Nanobody design against a MerR-type protein from Enterococcus

Target sequence: MNISQVAENFDLTPATLRYYEKIGLIPDIQRKNGVRNYNAQDLDWIEFIKCMRSAGLSIESLIDYTRLYHEGPQTADERMKILIKERELLFERYQELKDTLERLDEKIDKYRRGEFSK

Starting nanobody sequence: QVQLVESGGGLVQAGGSLRLSCAASGRIFRIDDMAWFRQAPGKEREFVAAVFYSGKTVYADSVKGRFTISRDNAKNTVFLQMNSLKPEDTAVYYCAALGYDPGRPSGSLFLYWGQGTQVTVSS

Computed backbone of the complex, before any changes:
């Protein structure tokens, strides 16, 4: 798959994909006849990065993870530590939202019971 | 919606300097990267420089030593100090930002773009 097709699939631009490669967010893409050729593993990686970004992982953490991943299996413990740290941060945000939702539910319940002055 | 507004472009003599700025506004919880790209007539948009939230920087080889990127995280503003300008630096310069919005996870991979500001370097 060429860069234009990949950009369309992910709703990105070719400039954005070249930028991701330059900063190390995605690995160097193989060339076929001088043109970037994205394989299935490359597309899976972009989807993984999209998923981790949605979970709130920082770009710098994902660059470190990408570098470590492509260094080989000996870095597995370091990669796991990155994911655990980011999971802890995500869990803290989840707890804050949960607490807010509980307070909102309590206020709604008061209205349902008619426990309001004005 | 995120809006990026560039300023500081203009006409300058070769060897001169310009300072570009770009402010991000709108609903966004975190801006991770801010960057500058440029596009000359008839050419593809090319990377110039990026700065991460931590202050770490990346430069295109063609601008290393001449351009300096920096950011003000409190104001979500990125700057590009361009020194020793050459006619080949003539282009529309675009501000870009990669942001995180938990209400819009699909946008977390997407670069937001400004409208661009013209830089013209005359010989």
């Amino acid at each position: 798959m060429n860069i234009s097709q990949v950009a369309e699939n992910f709703d990105l631009t070719p400039a954005t994909l070249r930028y991701y490669e330059k900063i190390g967010l995605i690995p160097d893409i193989q060339r076929k006849n001088g043109v970037r050729n994205y394989n299935a593993q490359d597309l899976d990686w972009i989807e993984f990065i999209k998923c981790m970004r949605s979970a709130g992982l920082s770009i710098e953490s994902l660059i470190d993870y990408t570098r470590l991943y492509h260094e080989g299996p000996q870095t597995a413990d370091e990669r796991m530590k990155i994911l655990i740290k980011e999971r802890e941060l995500l869990f803290e945000r989840y707890q804050e939202l949960k607490d807010t939702l509980e307070r909102l539910d309590e206020k709604i319940d008061k209205y349902r019971r008619g426990e309001f002055s004005k | 919606q995120v809006q990026l507004v560039e300023s500081g472009g203009g006409l300058v003599q070769a060897g001169g300097s310009l300072r570009l700025s770009c402010a991000a506004s709108g609903r966004i919880f975190r801006i991770d990267d801010m960057a500058w790209f440029r596009q000359a007539p008839g050419k593809e948009r090319e990377f110039v420089a990026a700065v991460f939230y931590s202050g770490k920087t990346v430069y295109a080889d063609s601008v290393k030593g001449r351009f300096t990127i920096s950011r003000d995280n409190a104001k979500n503003t990125v700057f590009l100090q361009m020194n020793s300008l050459k006619p080949e630096d003539t282009a529309v310069y675009y501000c870009a930002a990669l942001g995180y919005d938990p209400g819009r996870p699909s946008g977390s991979l997407f670069l937001y773009w400004g409208q661009g500001t013209q830089v013209t370097v005359s010989s």

The target is an HTH merR-type domain-containing protein from Enterococcus, and the sequence may be just one domain of it. The site is mostly helical and spans two stretches, Phe10 to Ile23 and Lys50 to Asp64, which mix aromatic, aliphatic and charged side chains. The binder is a 123-residue nanobody with three variable loops, CDR1 to CDR3, and residues are numbered sequentially along each chain rather than by an antibody scheme.

All structures and outcomes here are computed, not measured, so real binding may differ. Each variant is made from, and compared with, the best design so far, called the current lead. The first lead is the starting nanobody, which cannot be placed on the target with confidence.

1. P105I, in CDR3, is predicted to bind worse. Isoleucine replaces the proline ring with a branched side chain and frees the backbone. Neither version has a reliable position on the target, so contacts cannot explain the difference. The starting design remains the current lead.

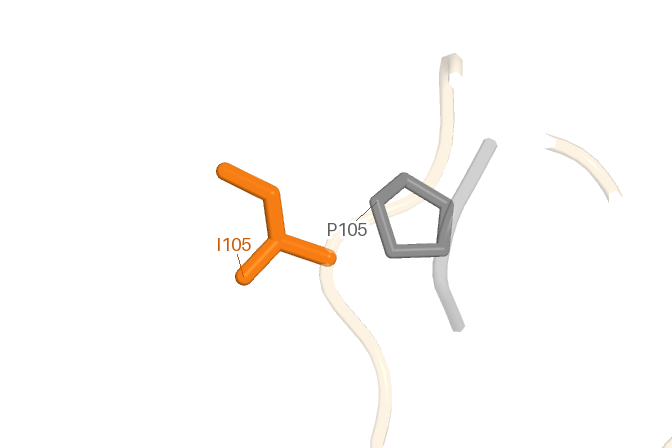
P105I, with the old binder laid onto the new pose and no target residue near enough to draw; close-ups show old side chains in gray, new ones in orange and target residues in blue. Here and below, any dashes link polar atoms that lie close in one sampled model; some don't hold up in repeat predictions, and the text doesn't count them.

2. A50F, in CDR2, is also predicted to bind worse. A methyl group becomes a bulky aromatic ring, but the binding arrangement is uncertain both before and after, leaving the cause open. The change is dropped.

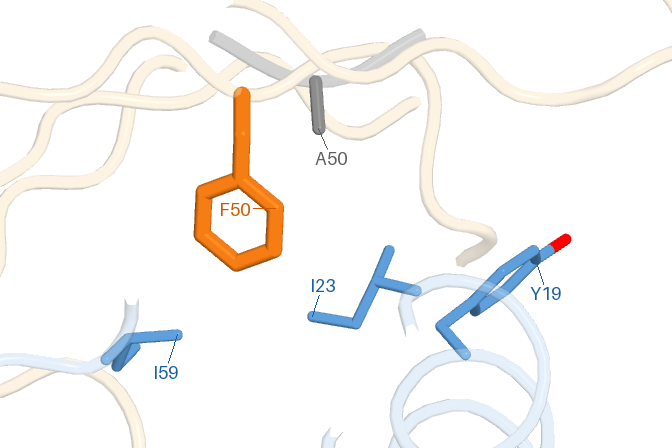
A50F, shown with the target's Tyr19, Ile23 and Ile59.

3. K56N in CDR2 and F110Y in CDR3 together give a variant predicted to bind better. A defined complex now appears, in which the binder's Asn56 hydrogen-bonds to the target's Glu60 and its Tyr110 rests against the target's Leu12. An amide suits a carboxylate partner, and an aromatic ring suits leucine, though neither change can be credited alone. Both are carried forward.

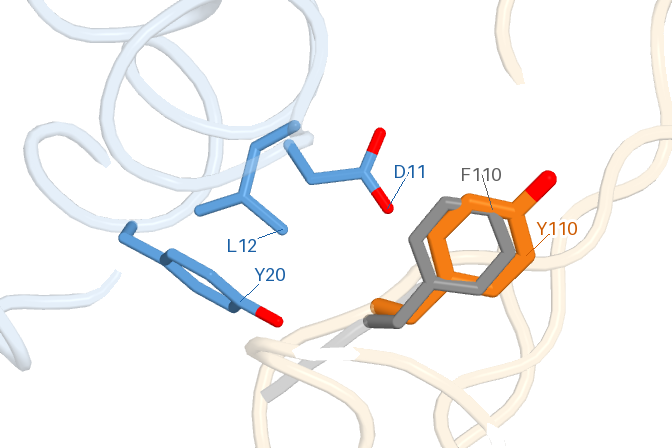
F110Y, shown with the target's Asp11, Leu12 and Tyr20.

4. With D33E in CDR1 and S106W and S108Y in CDR3, the nanobody is predicted to bind far worse. In the current lead, Asp33 hydrogen-bonds to the target's Tyr19. The binder's Ser106 bonds to the backbone of the target's Phe10, while its Ser108 bonds to the target's Lys50 backbone, Arg53 and Ser54. The variant has no dependable pose. Larger side chains may not fit these close polar contacts, but the three effects cannot be separated, and none of the changes is kept.

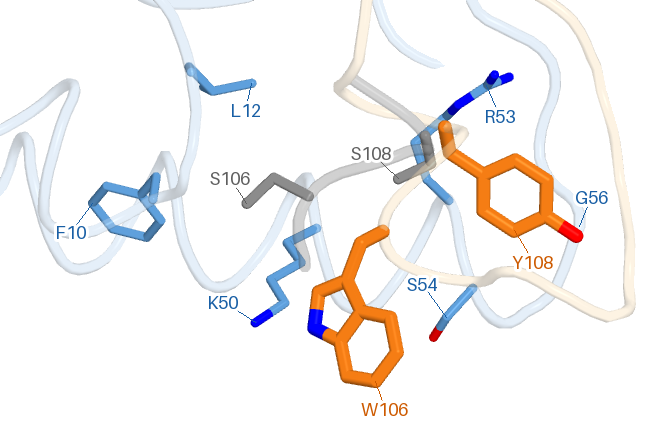
S108Y and S106W, shown with target residues including Phe10, Leu12, Lys50, Arg53 and Ser54.

5. F52H, in CDR2, is predicted to bind much worse. The binder's Phe52 lies against the target's Ile23, Ile59, Glu60 and Ile63, whereas with histidine the complex becomes uncertain. A smaller, more polar ring is probably a poor match for three isoleucines. Phe52 stays.

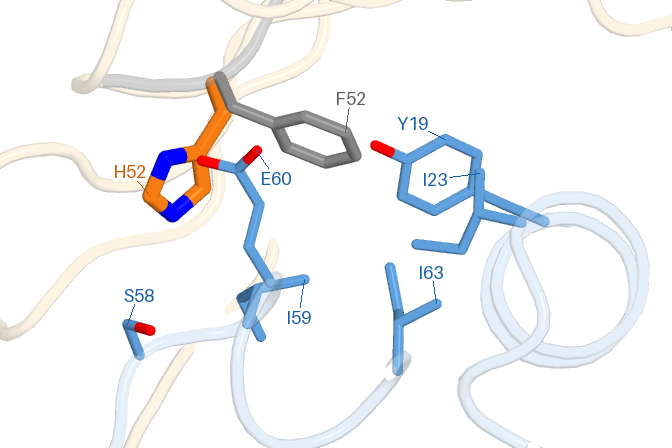
F52H laid onto the earlier pose, with target residues including Ile23, Ile59, Glu60 and Ile63.

6. The CDR3 change L109A is predicted to bind better. The binder's Leu109 touches the target's Leu12, Tyr20 and Lys50. Alanine keeps only the Lys50 contact and a backbone hydrogen bond to Tyr20. Elsewhere, the binder's Asp32 gains a hydrogen bond to the backbone of the target's Ile59, and the backbone of the binder's Ser54 gains one to the target's Glu60. The binder's Glu44 loses a salt bridge with the target's Arg18, and its Ala50 draws away from the target's Tyr19. The smaller side chain seems to let the nanobody settle differently, and this variant becomes the current lead.

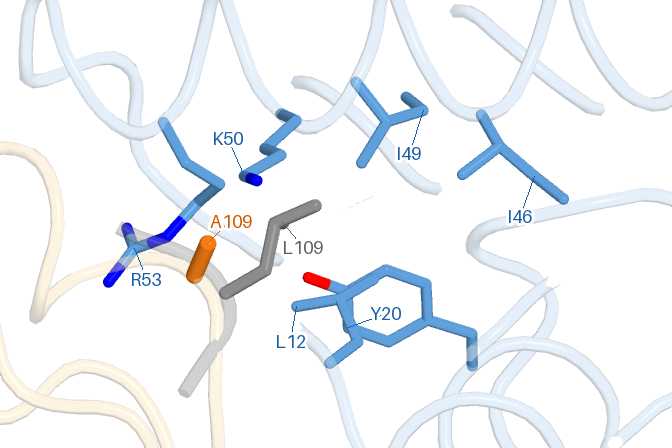
L109A, shown with target residues including Leu12, Tyr20, Lys50 and Arg53.

7. Combining S106A with the reversal A109L, both in CDR3, gives a variant predicted to bind worse. The binder's Ser106 has no consistent partner in the current lead, and alanine only grazes the target's Lys50. The binder's Leu109 recovers its old contacts, the salt bridge to the target's Arg18 returns, and the two newly gained hydrogen bonds disappear. This suggests that side-chain size at position 109 steers how the nanobody sits, although S106A may contribute. Both changes are discarded.

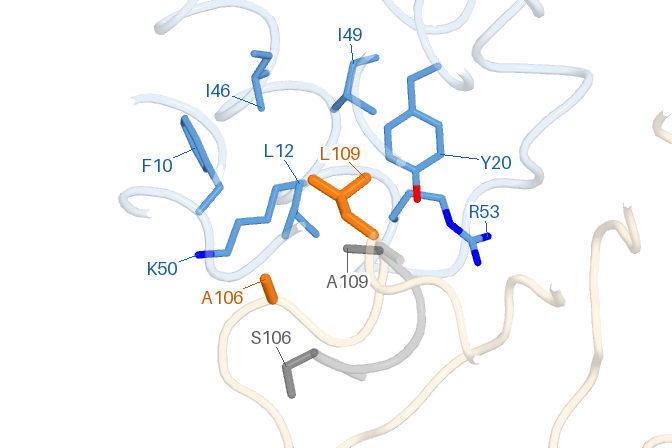
A109L and S106A, shown with target residues including Phe10, Leu12, Tyr20 and Lys50.

8. Y100R, in CDR3, is predicted to bind far worse. The binder's Tyr100 only brushes the target's Ser54, yet with arginine no confident complex forms. Losing so light a contact hardly explains the result. Repulsion from the target's nearby Arg53 is a plausible cause. The current lead is unchanged.

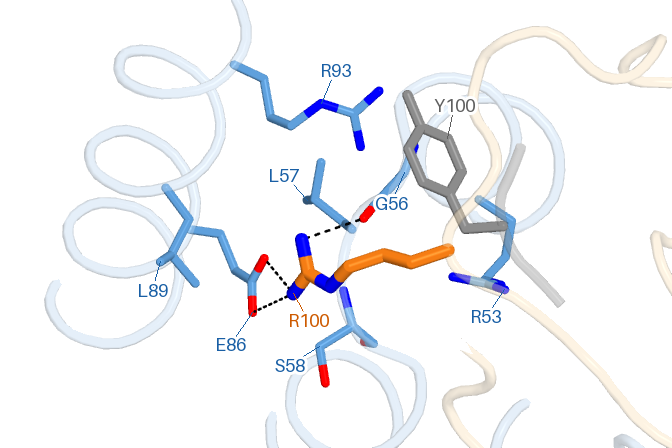
Y100R, shown with target residues including Arg53, Gly56, Leu57 and Ser58.

9. R30Y in CDR1, paired with Y100N in CDR3, is likewise predicted to bind far worse. The binder's Arg30 has no steady partner and its Tyr100 only a marginal one, so the old contacts do not account for the loss of a reliable pose. Either change could be responsible, and neither is kept.

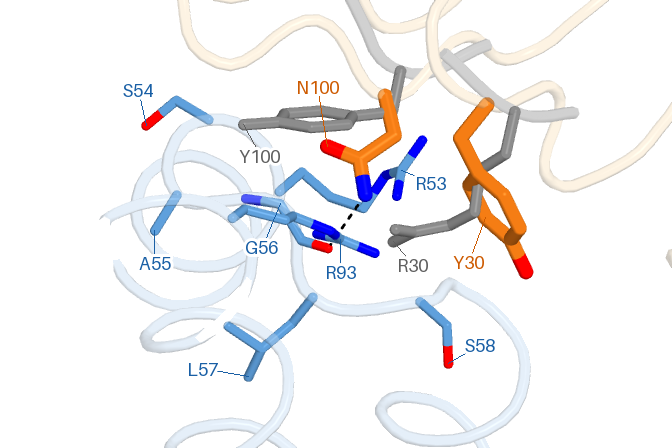
Y100N and R30Y, shown with target residues including Arg53, Ser54, Ala55 and Gly56.

10. A variant carrying D32L and D33Y in CDR1 and F52L in CDR2 is predicted to bind much worse. In the current lead, Asp32 forms a salt bridge with the target's Arg53 as well as its bond to the Ile59 backbone. The binder's Asp33 bonds to the target's Tyr19, and its Phe52 covers the isoleucine patch. The variant cannot be placed confidently. Leucine can neither pair with arginine nor cover as much surface as phenylalanine, but no single change can be blamed. All three are dropped.

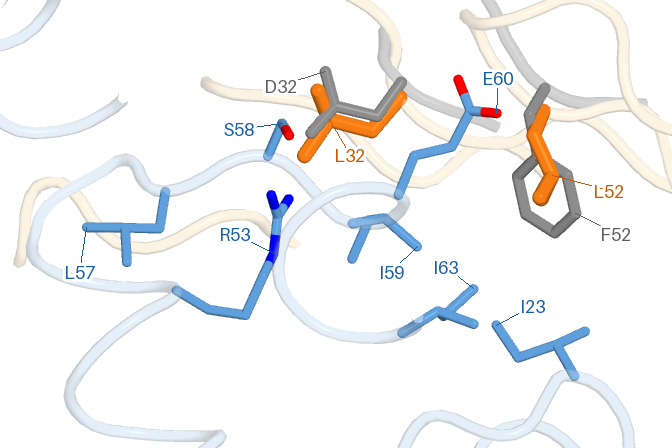
F52L and D32L laid onto the earlier pose, with target residues including Ile23, Arg53, Ile59 and Ile63.

11. D33S in CDR1, with N56R and V58L in CDR2, is predicted to bind better. The binder's Ser33 preserves the hydrogen bond to the target's Tyr19 with a smaller, neutral group. At position 56, a hydrogen bond to the target's Glu60 gives way to a salt bridge between arginine and the target's Asp64. The binder's Leu58 lies against the target's Lys22 and Ile23, where valine scarcely reached Lys22. Charge pairing and fuller nonpolar contact may both help, in unknown shares. All three changes enter the current lead.

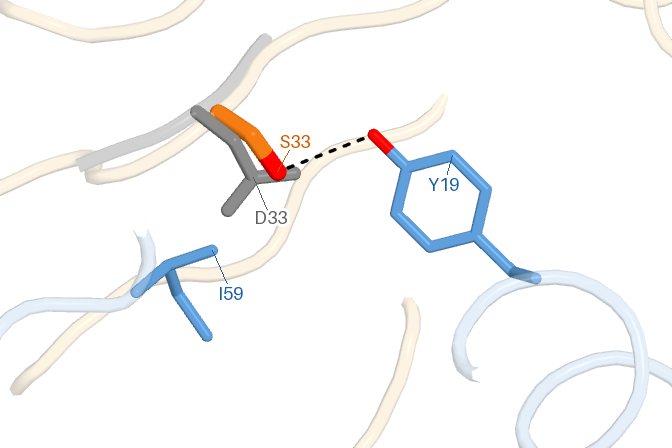
D33S, shown with the target's Tyr19 and Ile59.

12. The CDR3 pair S106N and S108R is predicted to bind worse. The binder's Asn106 finds a hydrogen bond to the target's Asp11, where serine just touched the target's Ser54. However, position 108 trades its backbone bond and contact with the target's Arg53 for contact with the target's Ser54. The binder's Gly99, Tyr100 and Pro105 also lose contacts along the target's Arg53 to Ala55. One new bond apparently cannot offset a displaced loop, and both serines stay.

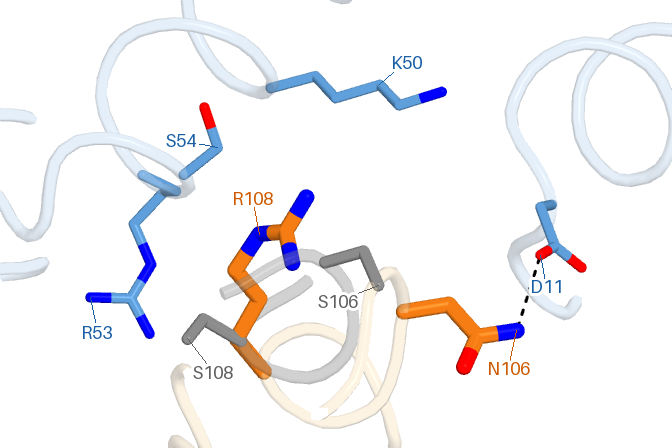
S106N and S108R, shown with the target's Asp11, Lys50, Arg53 and Ser54.

13. S33N, in CDR1, is predicted to bind about as well as the current lead. Asparagine keeps the hydrogen bond to the target's Tyr19 and adds some contact with it. The binder's Pro105 gains a backbone bond to the target's Ser54, while its Leu98 loses touch with the target's Tyr20. Either small polar residue seems to serve, and Ser33 is retained.

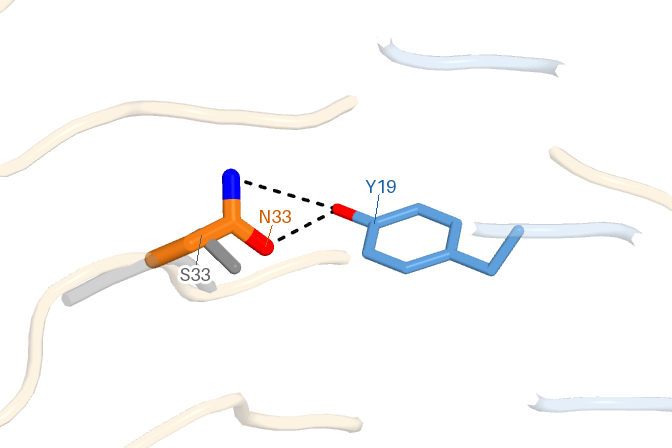
S33N, shown with the target's Tyr19.

14. With S106I in CDR3, the nanobody is predicted to bind far worse. Isoleucine, like serine, makes only glancing contact with the target's Ser54. Nearby, the binder's Pro105 loses contact with that residue, and its Ser108 loses the backbone bond to the target's Arg53. A branched, nonpolar side chain may distort the loop, though these losses look small for such a large effect. The change is not kept.

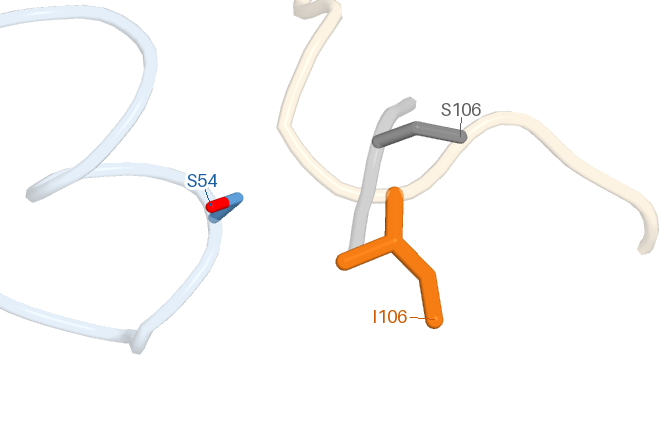
S106I, shown with the target's Ser54.

15. A50F, now made in the CDR2 of the current lead, is predicted to bind much worse. The binder's Ala50 sits just within reach of the target's Tyr19, and with phenylalanine the pose becomes unreliable. There is probably too little room for a ring. Ala50 stays.

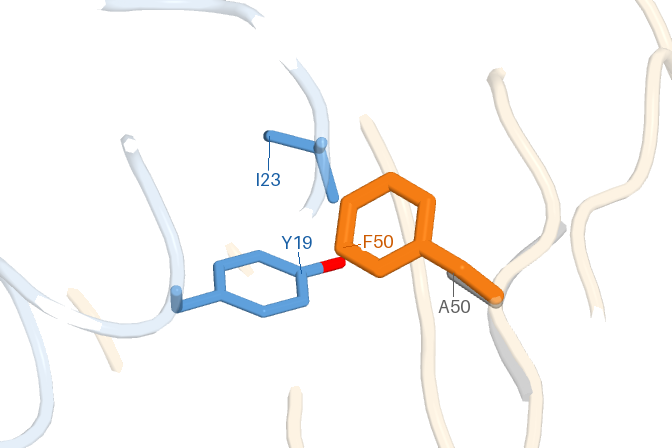
A50F laid onto the earlier pose, with the target's Tyr19 and Ile23.

16. L98A, in CDR3, is predicted to bind far worse. The binder's Leu98 nestles against the target's Tyr19, Tyr20 and Ile59, and the alanine variant has no well-defined complex. Shortening the side chain likely leaves a gap in a hydrophobic part of the interface. Leu98 is retained.

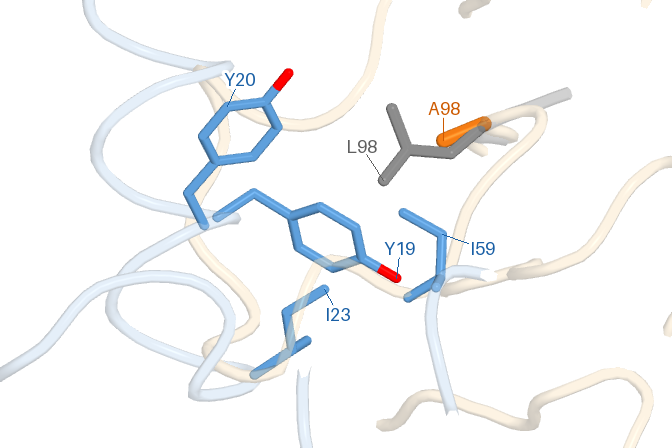
L98A laid onto the earlier pose, with the target's Tyr19, Tyr20, Ile23 and Ile59.

17. Y100E, in CDR3, is predicted to bind better. In the current lead, Tyr100 rests on the target's Ala55 and Gly56. Glutamate instead lies along the target's Arg53 and forms a salt bridge with it, and the binder's Arg30 gains hydrogen bonds to the backbone of the target's Arg53 and Leu57. The binder's Phe52, Leu98 and Gly99 lose contacts with the target's Ile59, Tyr20 and Arg53, respectively. Charge complementarity is the likely benefit, which also fits the poor prediction for arginine here. The change is kept.

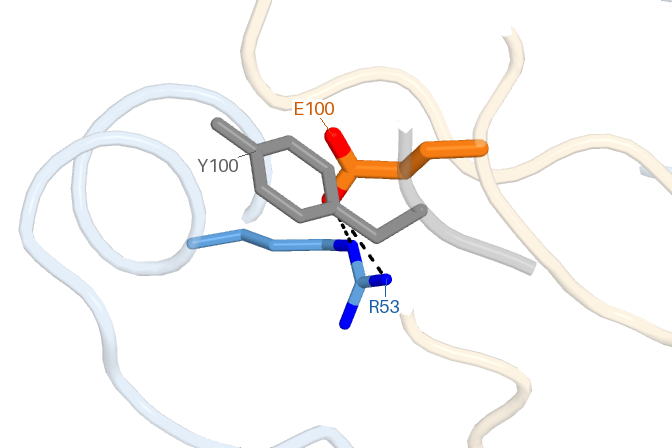
Y100E, with the old binder laid onto the new pose and the target's Arg53 drawn.

Variant 17 is the best design overall and differs from the start by D33S, K56R, V58L, Y100E, L109A and F110Y. It is predicted to bind far better than the starting nanobody, although confidence in its interface is only moderate.

Final sequence: QVQLVESGGGLVQAGGSLRLSCAASGRIFRIDSMAWFRQAPGKEREFVAAVFYSGRTLYADSVKGRFTISRDNAKNTVFLQMNSLKPEDTAVYYCAALGEDPGRPSGSAYLYWGQGTQVTVSS

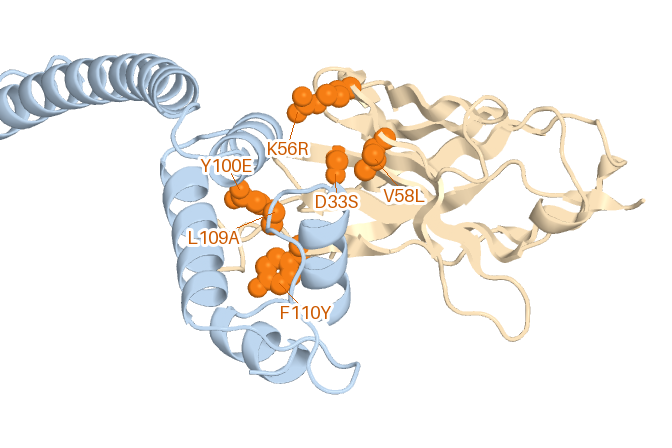
The final complex, with the target in pale blue, the binder in pale orange and side chains that differ from the start as orange spheres.

The predictions favor a binder that covers the target's Tyr19 and the neighboring patch of Ile23, Ile59 and Ile63 with nonpolar side chains. Phenylalanine at binder position 52 and leucine at 98 have direct support from single changes. The binder's Leu58 adds contact with Ile23, its Ala35, Phe37, Phe47 and Leu111 surround Tyr19, and its Tyr110 meets the target's Leu12. Binder position 33 suits a small polar residue, such as serine or asparagine, that can hydrogen-bond to Tyr19.

Around this core, the predictions favor complementary charges. The binder's Asp32 and Glu100 pair with the target's Arg53, and its Arg56 pairs with the target's Glu60 and Asp64, although only the benefit of Glu100 is isolated. They also favor small residues where the binder comes close: alanine at 50 and 109, and serine at 106 and, less certainly, 108. They weigh against arginine at 100, histidine at 52, alanine at 98, and bulky nonpolar side chains at 50 or 106.